Designing a minibinder against a Sporolactobacillaceae monooxygenase family protein

A phenylalanine on a strand near the end of the target's chain meets two helices of the starting binder at once. The target is an antibiotic biosynthesis monooxygenase family protein from Sporolactobacillaceae, and the site combines hydrophobic strand residues with helices rich in lysine and arginine. Every structure and change in binding described here is computed, not measured.

Target sequence: MFVTNACFEVDKAGEDRLKAKARKNEQDIQGASGLVSYECWRTDHKDTIEYVFVSKWEKQDHFKAWISRDAHVEEHKARRQRKKESGVEPQYPFKKTLRFYEVVEPDQTEQV

Starting binder, 83 residues: QSLLDMSDKELEELMKEVKKMDEDEIKKIAKKYADEAENESPEARKLALAFVFLVVEGDPDERDEDLKALKSFARELKKRRNQ

The predicted pose of the binder on its target:
């Protein structure tokens, strides 16, 4: 199994935008091909908030298809166009960190 | 040329160009590097995935942070390839 850990860190004043992203991600990822599990973790720091989007996939190619799907790209395009037209500009950019993992299987034992 | 073969300077130049791109151009360049990595090493494929994620998710004002993440990941993957 292939695991992704996508960490997004933002100034506390910008948390609402990150929270909205987390809600959207949860909605959109339901039923994604090859998805095993999905979680979103949150913690705060002194001046920032950190969200971690953790997704487990049967194969790396399932994650590739997920991040490069046409609907996702078109949604980002539309979002950026709406920001340009509305004149609302975010002041709090996301700092992103991406880590990939393979699942280490424990010794197989019968469930008690 | 895979992203994993690029120097830090070449990655910096790539991200400067991405900063100027519109979304259609970003889609094309992301697909280009993802497709070129398909038959490359596992490390090259992982770096291409990171690139696609960063450029699709991010806005132009996030590209400096995106470059830092990409360079850090590329450095780690290059060490693994050389061992």

The binder's third helix lays Leu49 against that phenylalanine, target Phe100, and Phe53 against target Ala6 and Phe8. Its second and fourth helices add mostly charged contacts. Each step mutates the working design, the best binder so far, and only a predicted gain is carried forward.

1. I29E/D61E. Binder Ile29, in helix 2, has no steady target contact, and binder Asp61, in helix 4, only grazes target Pro90 and Pro93. Predicted binding is essentially unchanged. Glu29 stays out of the interface, while Glu61 rests on target Pro90 but nears target Glu89, whose like charge may offset the contact.

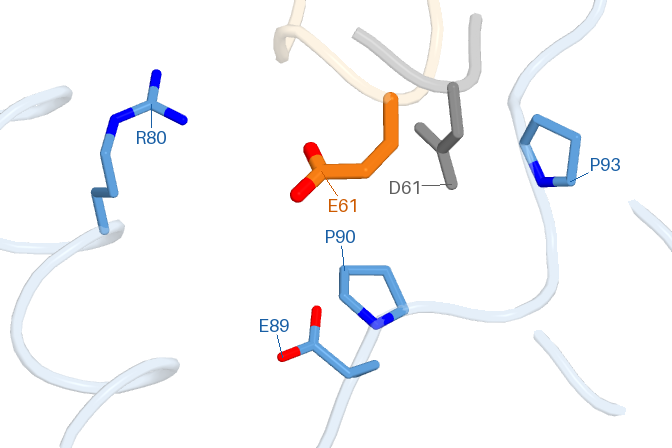
D61E near target Glu89, Pro90 and Pro93, with the old side chain gray, the new one orange and target residues blue. Only one of the repeated predictions is pictured each time, with dashes for its possible hydrogen bonds; some don't hold up in repeat predictions, and the text doesn't count them.

2. E38Q/D66Q. Binder Glu38, in helix 2, forms a salt bridge with target Lys64 close to target Asp61, and binder Asp66, in helix 4, pairs with target Lys96. The result is a large predicted loss. Both glutamines merely brush the lysines, suggesting that at least one of these charge pairs matters.

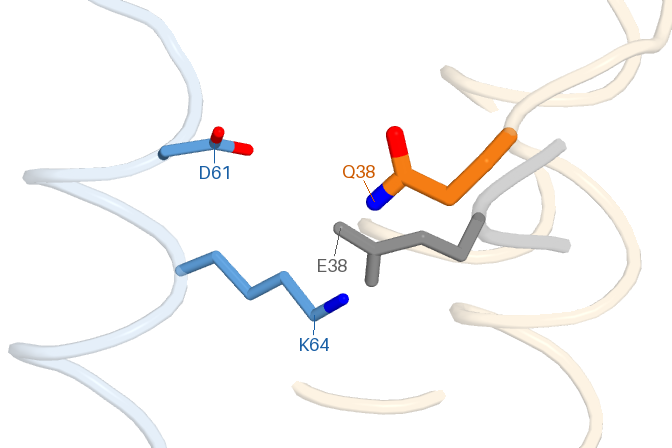
E38Q beside target Asp61 and Lys64.

3. E23Q/E62R. Binder Glu23, in helix 2, lies against target Lys77 and pairs with Arg80. Binder Glu62, in helix 4, bridges target Arg17 and Lys96 and touches Pro93 and Phe94. The change is computed to be strongly unfavorable. The binder can no longer be placed reliably, so repulsion between Arg62 and those basic residues is only a plausible explanation.

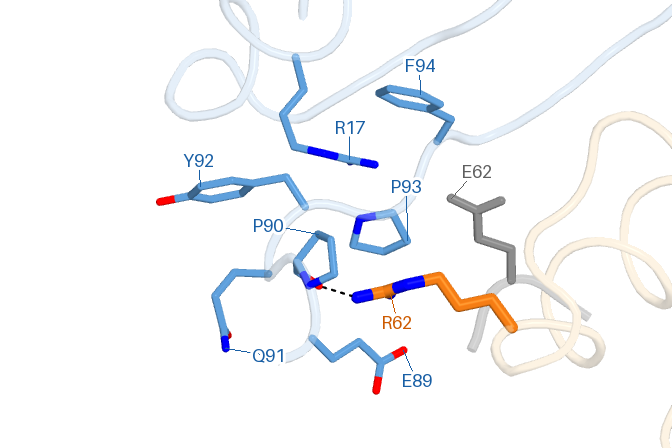
E62R with target Arg17, Pro93 and Phe94.

4. D59Y/F73V. Asp59, in a binder loop, pairs with target Arg80 and Lys83, and Phe73, in binder helix 4, leans on target Phe100. The prediction hardly moves. Tyr59 settles on target Arg79 and Val73 on target Leu98, so new packing may compensate for what is given up.

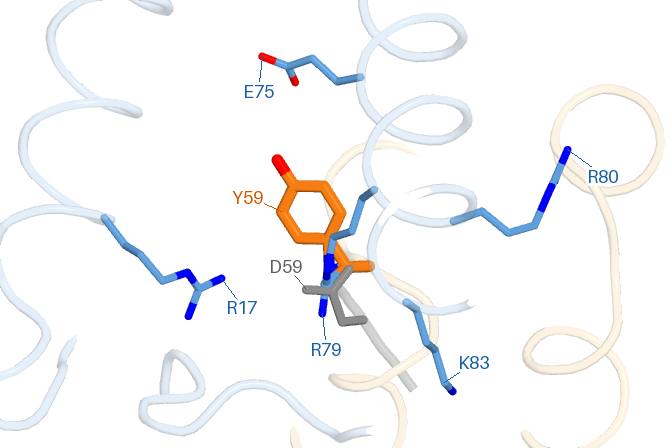
D59Y among target Arg79, Arg80 and Lys83.

5. A34L/K46E. Binder Ala34, in helix 2, scarcely reaches target Lys64, and binder Lys46, in helix 3, sits on target Phe100. This brings a predicted gain, and both mutations join the working design. Leu34 now presses against Lys64, Glu46 stays on Phe100, and binder Leu49 and Ala50 pick up target Phe63 and Phe100, respectively. Fuller packing or less positive charge near a basic site could be responsible.

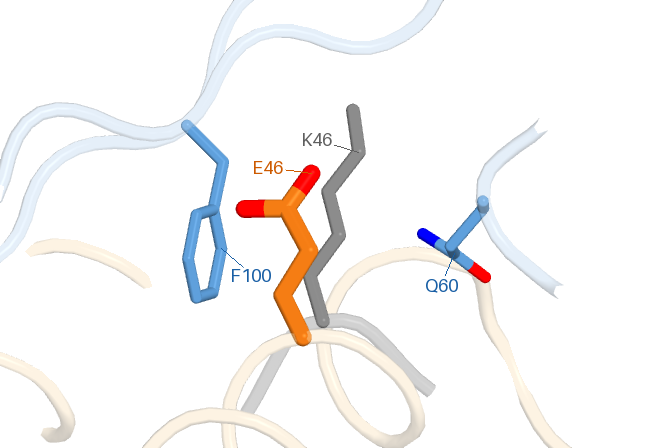
K46E next to target Gln60 and Phe100.

6. E38K/L49Y. Binder Glu38 pairs with target Lys64, and binder Leu49 nestles among target Gln60, Phe63, Lys64 and Phe100. A large predicted loss follows. Tyr49 keeps those neighbors and hydrogen-bonds to Gln60, but Lys38 finds no lasting partner. The broken salt bridge is a likely cause, though a hydroxyl in a largely nonpolar spot may also cost something.

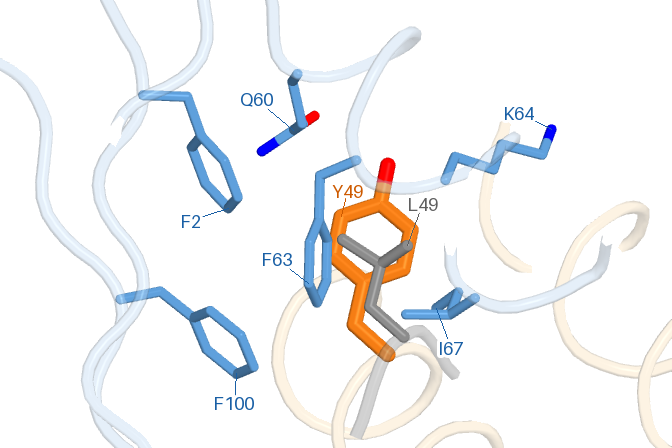
L49Y among target Phe2, Gln60, Phe63 and Phe100.

7. F53Y/D61E. Binder Phe53 fits against target Ala6, Phe8, Ile67 and Leu98, while binder Asp61 has no consistent contact. The pair is computed to be favorable and is kept. Tyr53 holds the same hydrophobic neighbors, Glu61 reaches target Pro90, and binder Pro60 meets target Arg80. D61E made no difference alongside I29E, which hints at the tyrosine, but the background differs and its contacts show no clear advantage.

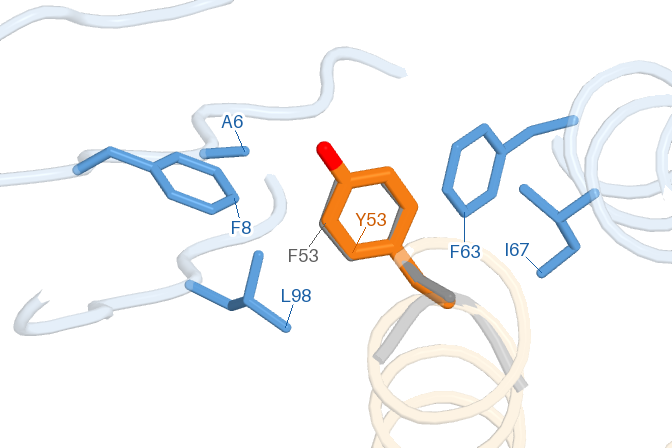
F53Y against target Ala6, Phe8, Ile67 and Leu98.

8. L49Q/A50Y. These neighbors in binder helix 3 both touch target Phe100, with Leu49 also on target Gln60, Phe63 and Lys64. The predicted loss is large. Gln49 lets go of Phe63 and Lys64, while Tyr50 reaches target Thr97, Leu98 and the backbone of Lys96. A polar group at 49 and bulk at 50 could each disturb how the helix sits.

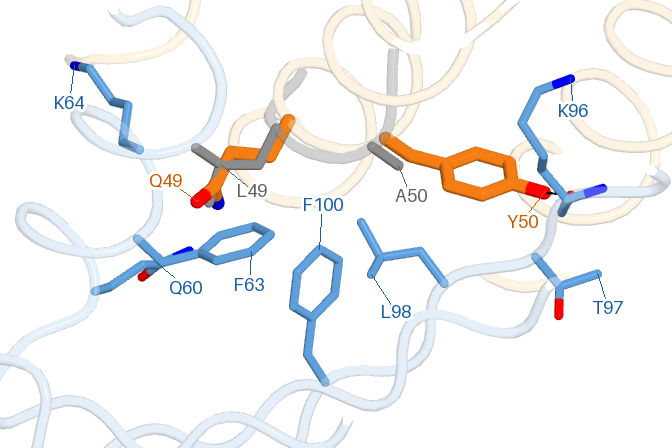
L49Q/A50Y with target Gln60, Lys96, Leu98 and Phe100.

9. E38L/E61M. Binder Glu38 bridges to target Lys64, and binder Glu61 rests on target Pro90. Replacing them is computed to be unfavorable. Leu38 makes no stable contact, Met61 shifts to target Glu89, and binder Asp59 loses its bridge to target Arg79. Nonpolar side chains apparently do not make up for the lost charge pairing.

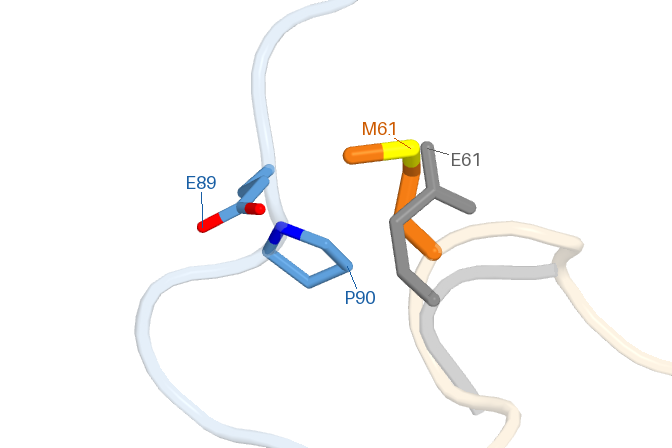
E61M beside target Glu89 and Pro90.

10. Y53V/E65I. Binder Tyr53 touches target Ala6, Phe8, Ile67 and Leu98, and Glu65, in binder helix 4, lies on target Phe94. Computed binding stays about level. Val53 gives up Ala6 and Phe8 but adds target Phe63, and Ile65 spreads across target Phe94, Lys95 and Lys96. Either a smaller hydrophobic residue suffices at 53, or the isoleucine compensates.

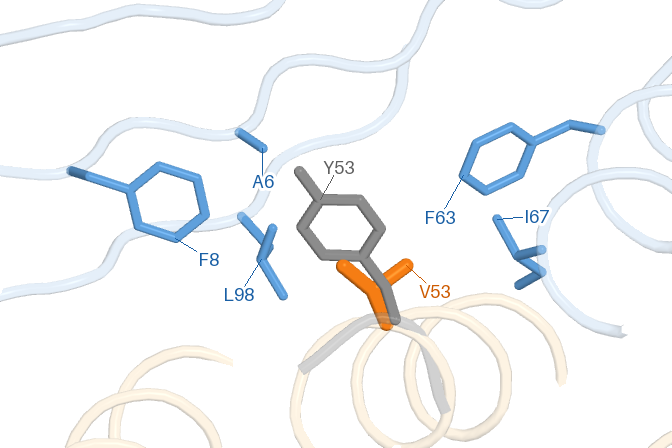
Y53V with target Phe8, Phe63, Ile67 and Leu98.

11. E23A/L49F. Binder Glu23 touches target Lys77 and pairs with Arg80, while binder Leu49 sits among target Gln60, Phe63, Lys64 and Phe100. Neither gain nor loss is predicted. Ala23 keeps only Lys77, and Phe49 adds target Phe2 and Ile67. Position 49 seems to have room for a ring, and the salt bridge at 23 looks dispensable.

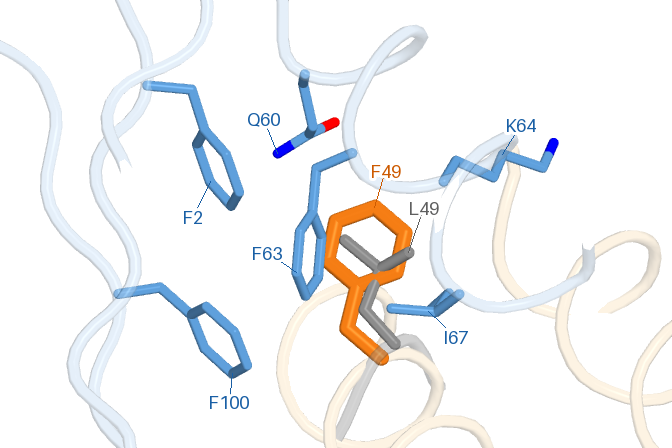
L49F among target Phe2, Phe63, Ile67 and Phe100.

12. A50G/D59Q. Binder Ala50 touches target Phe100, and binder Asp59 pairs with target Arg79, Arg80 and Lys83. The mutations are computed to be roughly neutral. Gly50 only skims the strand, and Gln59 rests on Arg79 without the salt bridges. As in step 4, those bridges seem to add little, perhaps because water competes for them.

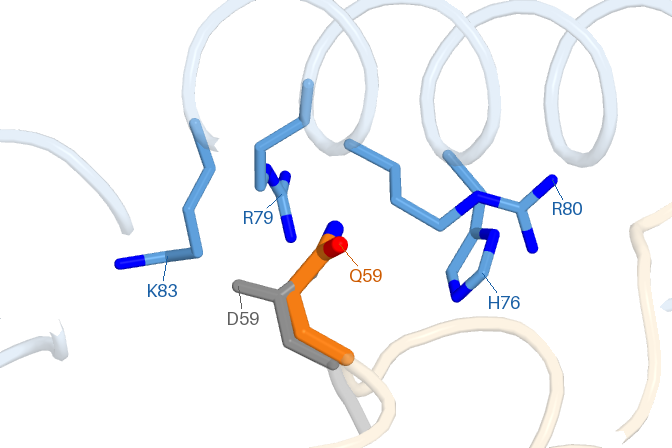
D59Q near target Arg79, Arg80 and Lys83.

13. R45Q/L49M. Binder Arg45, in helix 3, hydrogen-bonds to target Gln60 and pairs with target Asp61, and binder Leu49 lies by target Phe63 and Phe100. Predicted binding is much the same. Gln45 nearly loses touch with the target, while Met49 keeps leucine's neighbors and adds target Phe2, consistent with a position that accepts various large nonpolar side chains.

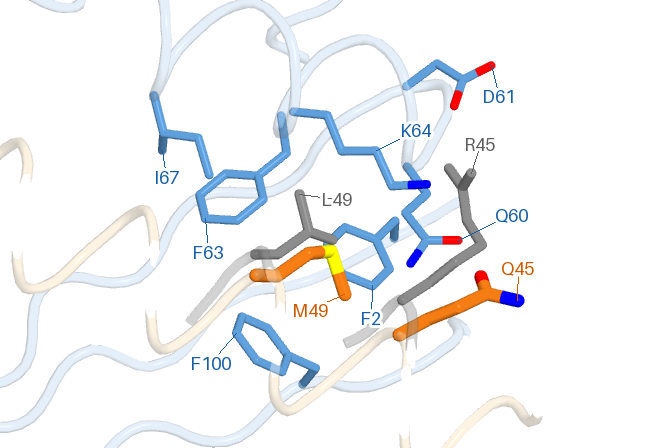
R45Q/L49M with target Gln60, Asp61, Phe63 and Phe100.

14. E23P/E57D. Binder Glu23 contacts target Lys77 and Arg80, and Glu57, at the end of binder helix 3, pairs with target Lys21 and hydrogen-bonds to His72. The outcome is a predicted gain, and the working design takes both. Pro23 lies against target His76, Lys77 and Arg80, while Asp57 keeps Lys21 and trades His72 for a backbone hydrogen bond with target Arg79. New backbone hydrogen bonds also link binder Met21 and Val56 to target Arg80 and His76, respectively. The shorter side chains may let this target helix fit more closely, though neither mutation can be credited alone.

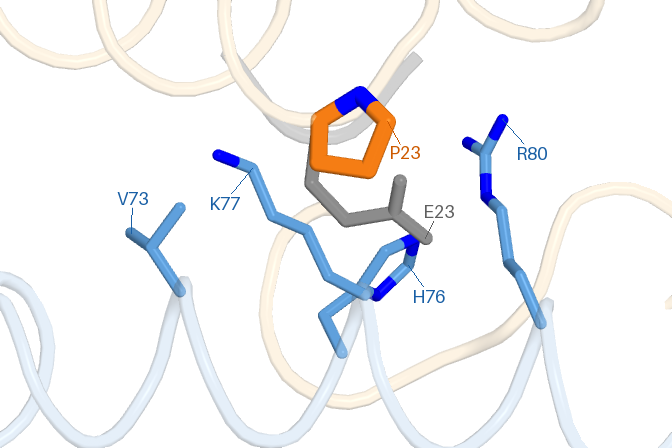
E23P beside target His76, Lys77 and Arg80.

15. V56Y/E65Q. Binder Val56, in helix 3, touches target His72 and Val73 and makes backbone hydrogen bonds with His76 and Arg79. Binder Glu65 sits on target Phe94. No appreciable change is predicted. Tyr56 keeps all but the His76 bond, and Gln65 moves to target Pro93. The larger ring finds no new partner, which may be why it adds nothing evident.

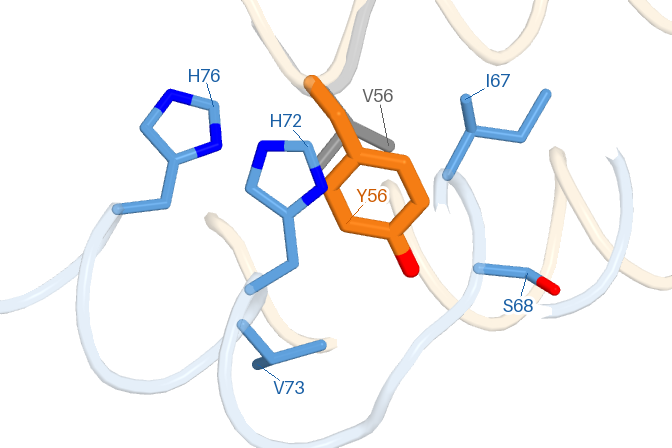
V56Y near target His72, Val73 and His76.

16. M21E/A50F. Met21, in a binder loop, has a backbone hydrogen bond with target Arg80, and binder Ala50 rests on target Phe100. This step gives a predicted loss. Glu21 preserves the bond, but Phe50 moves onto target Leu98, while binder Leu54 loses that contact and binder Tyr53 loses target Ala6. The ring probably crowds its neighbors.

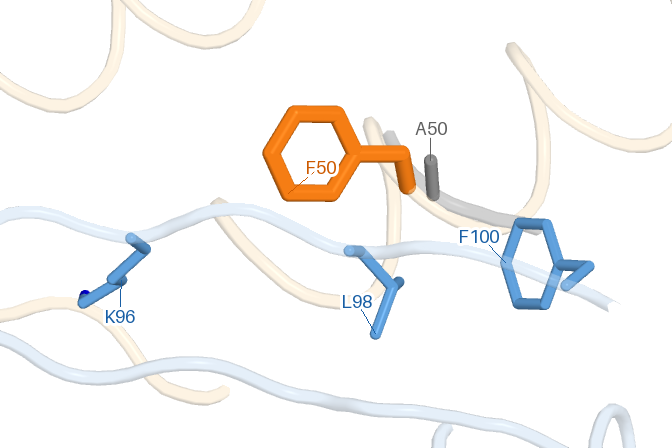
A50F with target Lys96, Leu98 and Phe100.

17. E38Q/D59E. Binder Glu38 pairs with target Lys64, and binder Asp59 with target Arg79 and Lys83. The combination is computed to be unfavorable. Glu59 retains its bridges, whereas Gln38 only grazes Lys64. That points to position 38, in line with the earlier substitutions there.

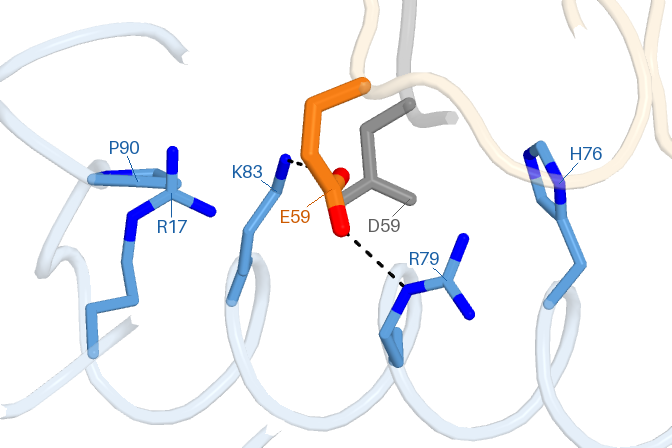
D59E near target Arg79 and Lys83.

18. A50W/D66E. Binder Ala50 contacts target Phe100, and binder Asp66 pairs with target Lys96. Together the mutations produce a large predicted loss. Trp50 reaches target Ala6, Leu98 and Phe100, and Glu66 keeps the bridge, yet binder Glu62 and Ala69 no longer lie against Lys96. Added bulk at either position may strain the surrounding fit.

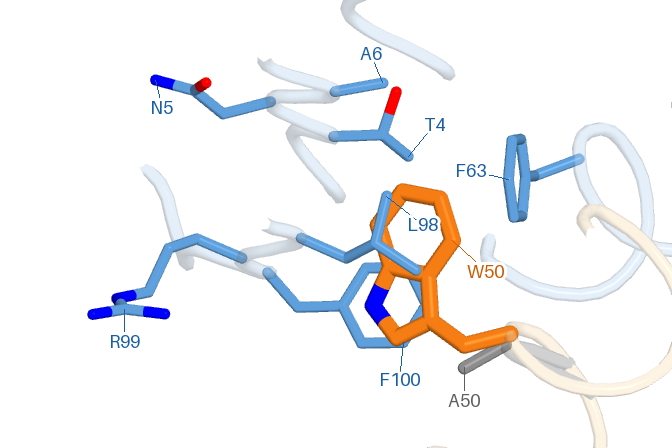
A50W among target Ala6, Leu98 and Phe100.

19. Y53G/E62K. Binder Tyr53 sits against target Ala6, Phe8, Ile67 and Leu98, and binder Glu62 pairs with target Lys96. This is computed to be highly unfavorable. No trustworthy bound arrangement emerges to inspect, but emptying a hydrophobic contact and facing lysine with lysine are both plausible causes.

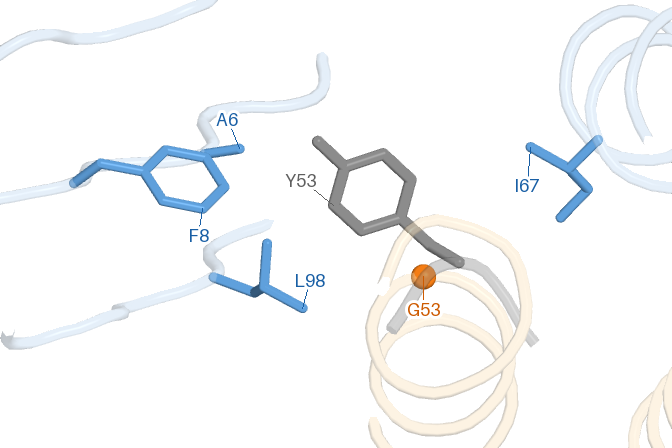
Y53G with target Ala6, Phe8, Ile67 and Leu98.

The best design is the one from step 14, carrying E23P/A34L/K46E/F53Y/E57D/D61E. It shows a large predicted gain over the start, with a confidently modelled interface.

Final sequence: QSLLDMSDKELEELMKEVKKMDPDEIKKIAKKYLDEAENESPEARELALAFVYLVVDGDPEERDEDLKALKSFARELKKRRNQ

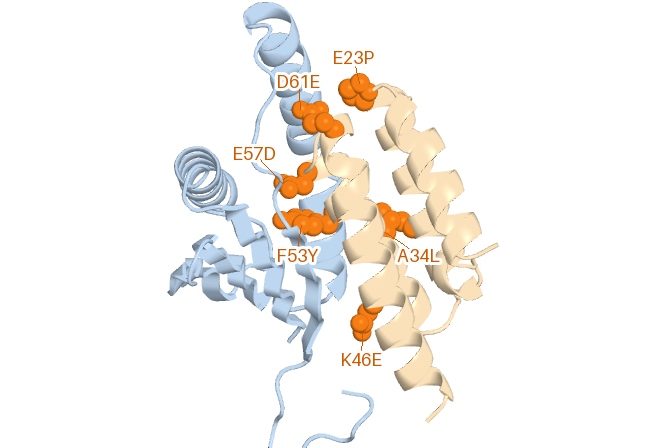
The final complex, with the target pale blue, the binder pale orange and side chains that differ from the start as orange spheres.

The predictions favor a hydrophobic face on binder helix 3, although paired mutations make each single-position preference an inference. Position 49 suits leucine, methionine or phenylalanine against target Phe63 and Phe100. Position 53 suits tyrosine or phenylalanine, possibly valine, against target Ile67 and Leu98, and position 50 does best small.

Around that core, they favor binder Glu38 facing target Lys64, and binder Glu62 and Asp66 facing target Lys96. The binder pairs Leu34 with Glu46, Tyr53 with Glu61, and Pro23 with Asp57 each bring a predicted gain, while salt bridges from binder positions 23, 45 and 59 appear optional. The changes to avoid are those that accompany predicted losses: aromatic bulk at 50, polar groups at 49, glycine at 53, positive charge at 62, and replacing Glu38 or Asp66.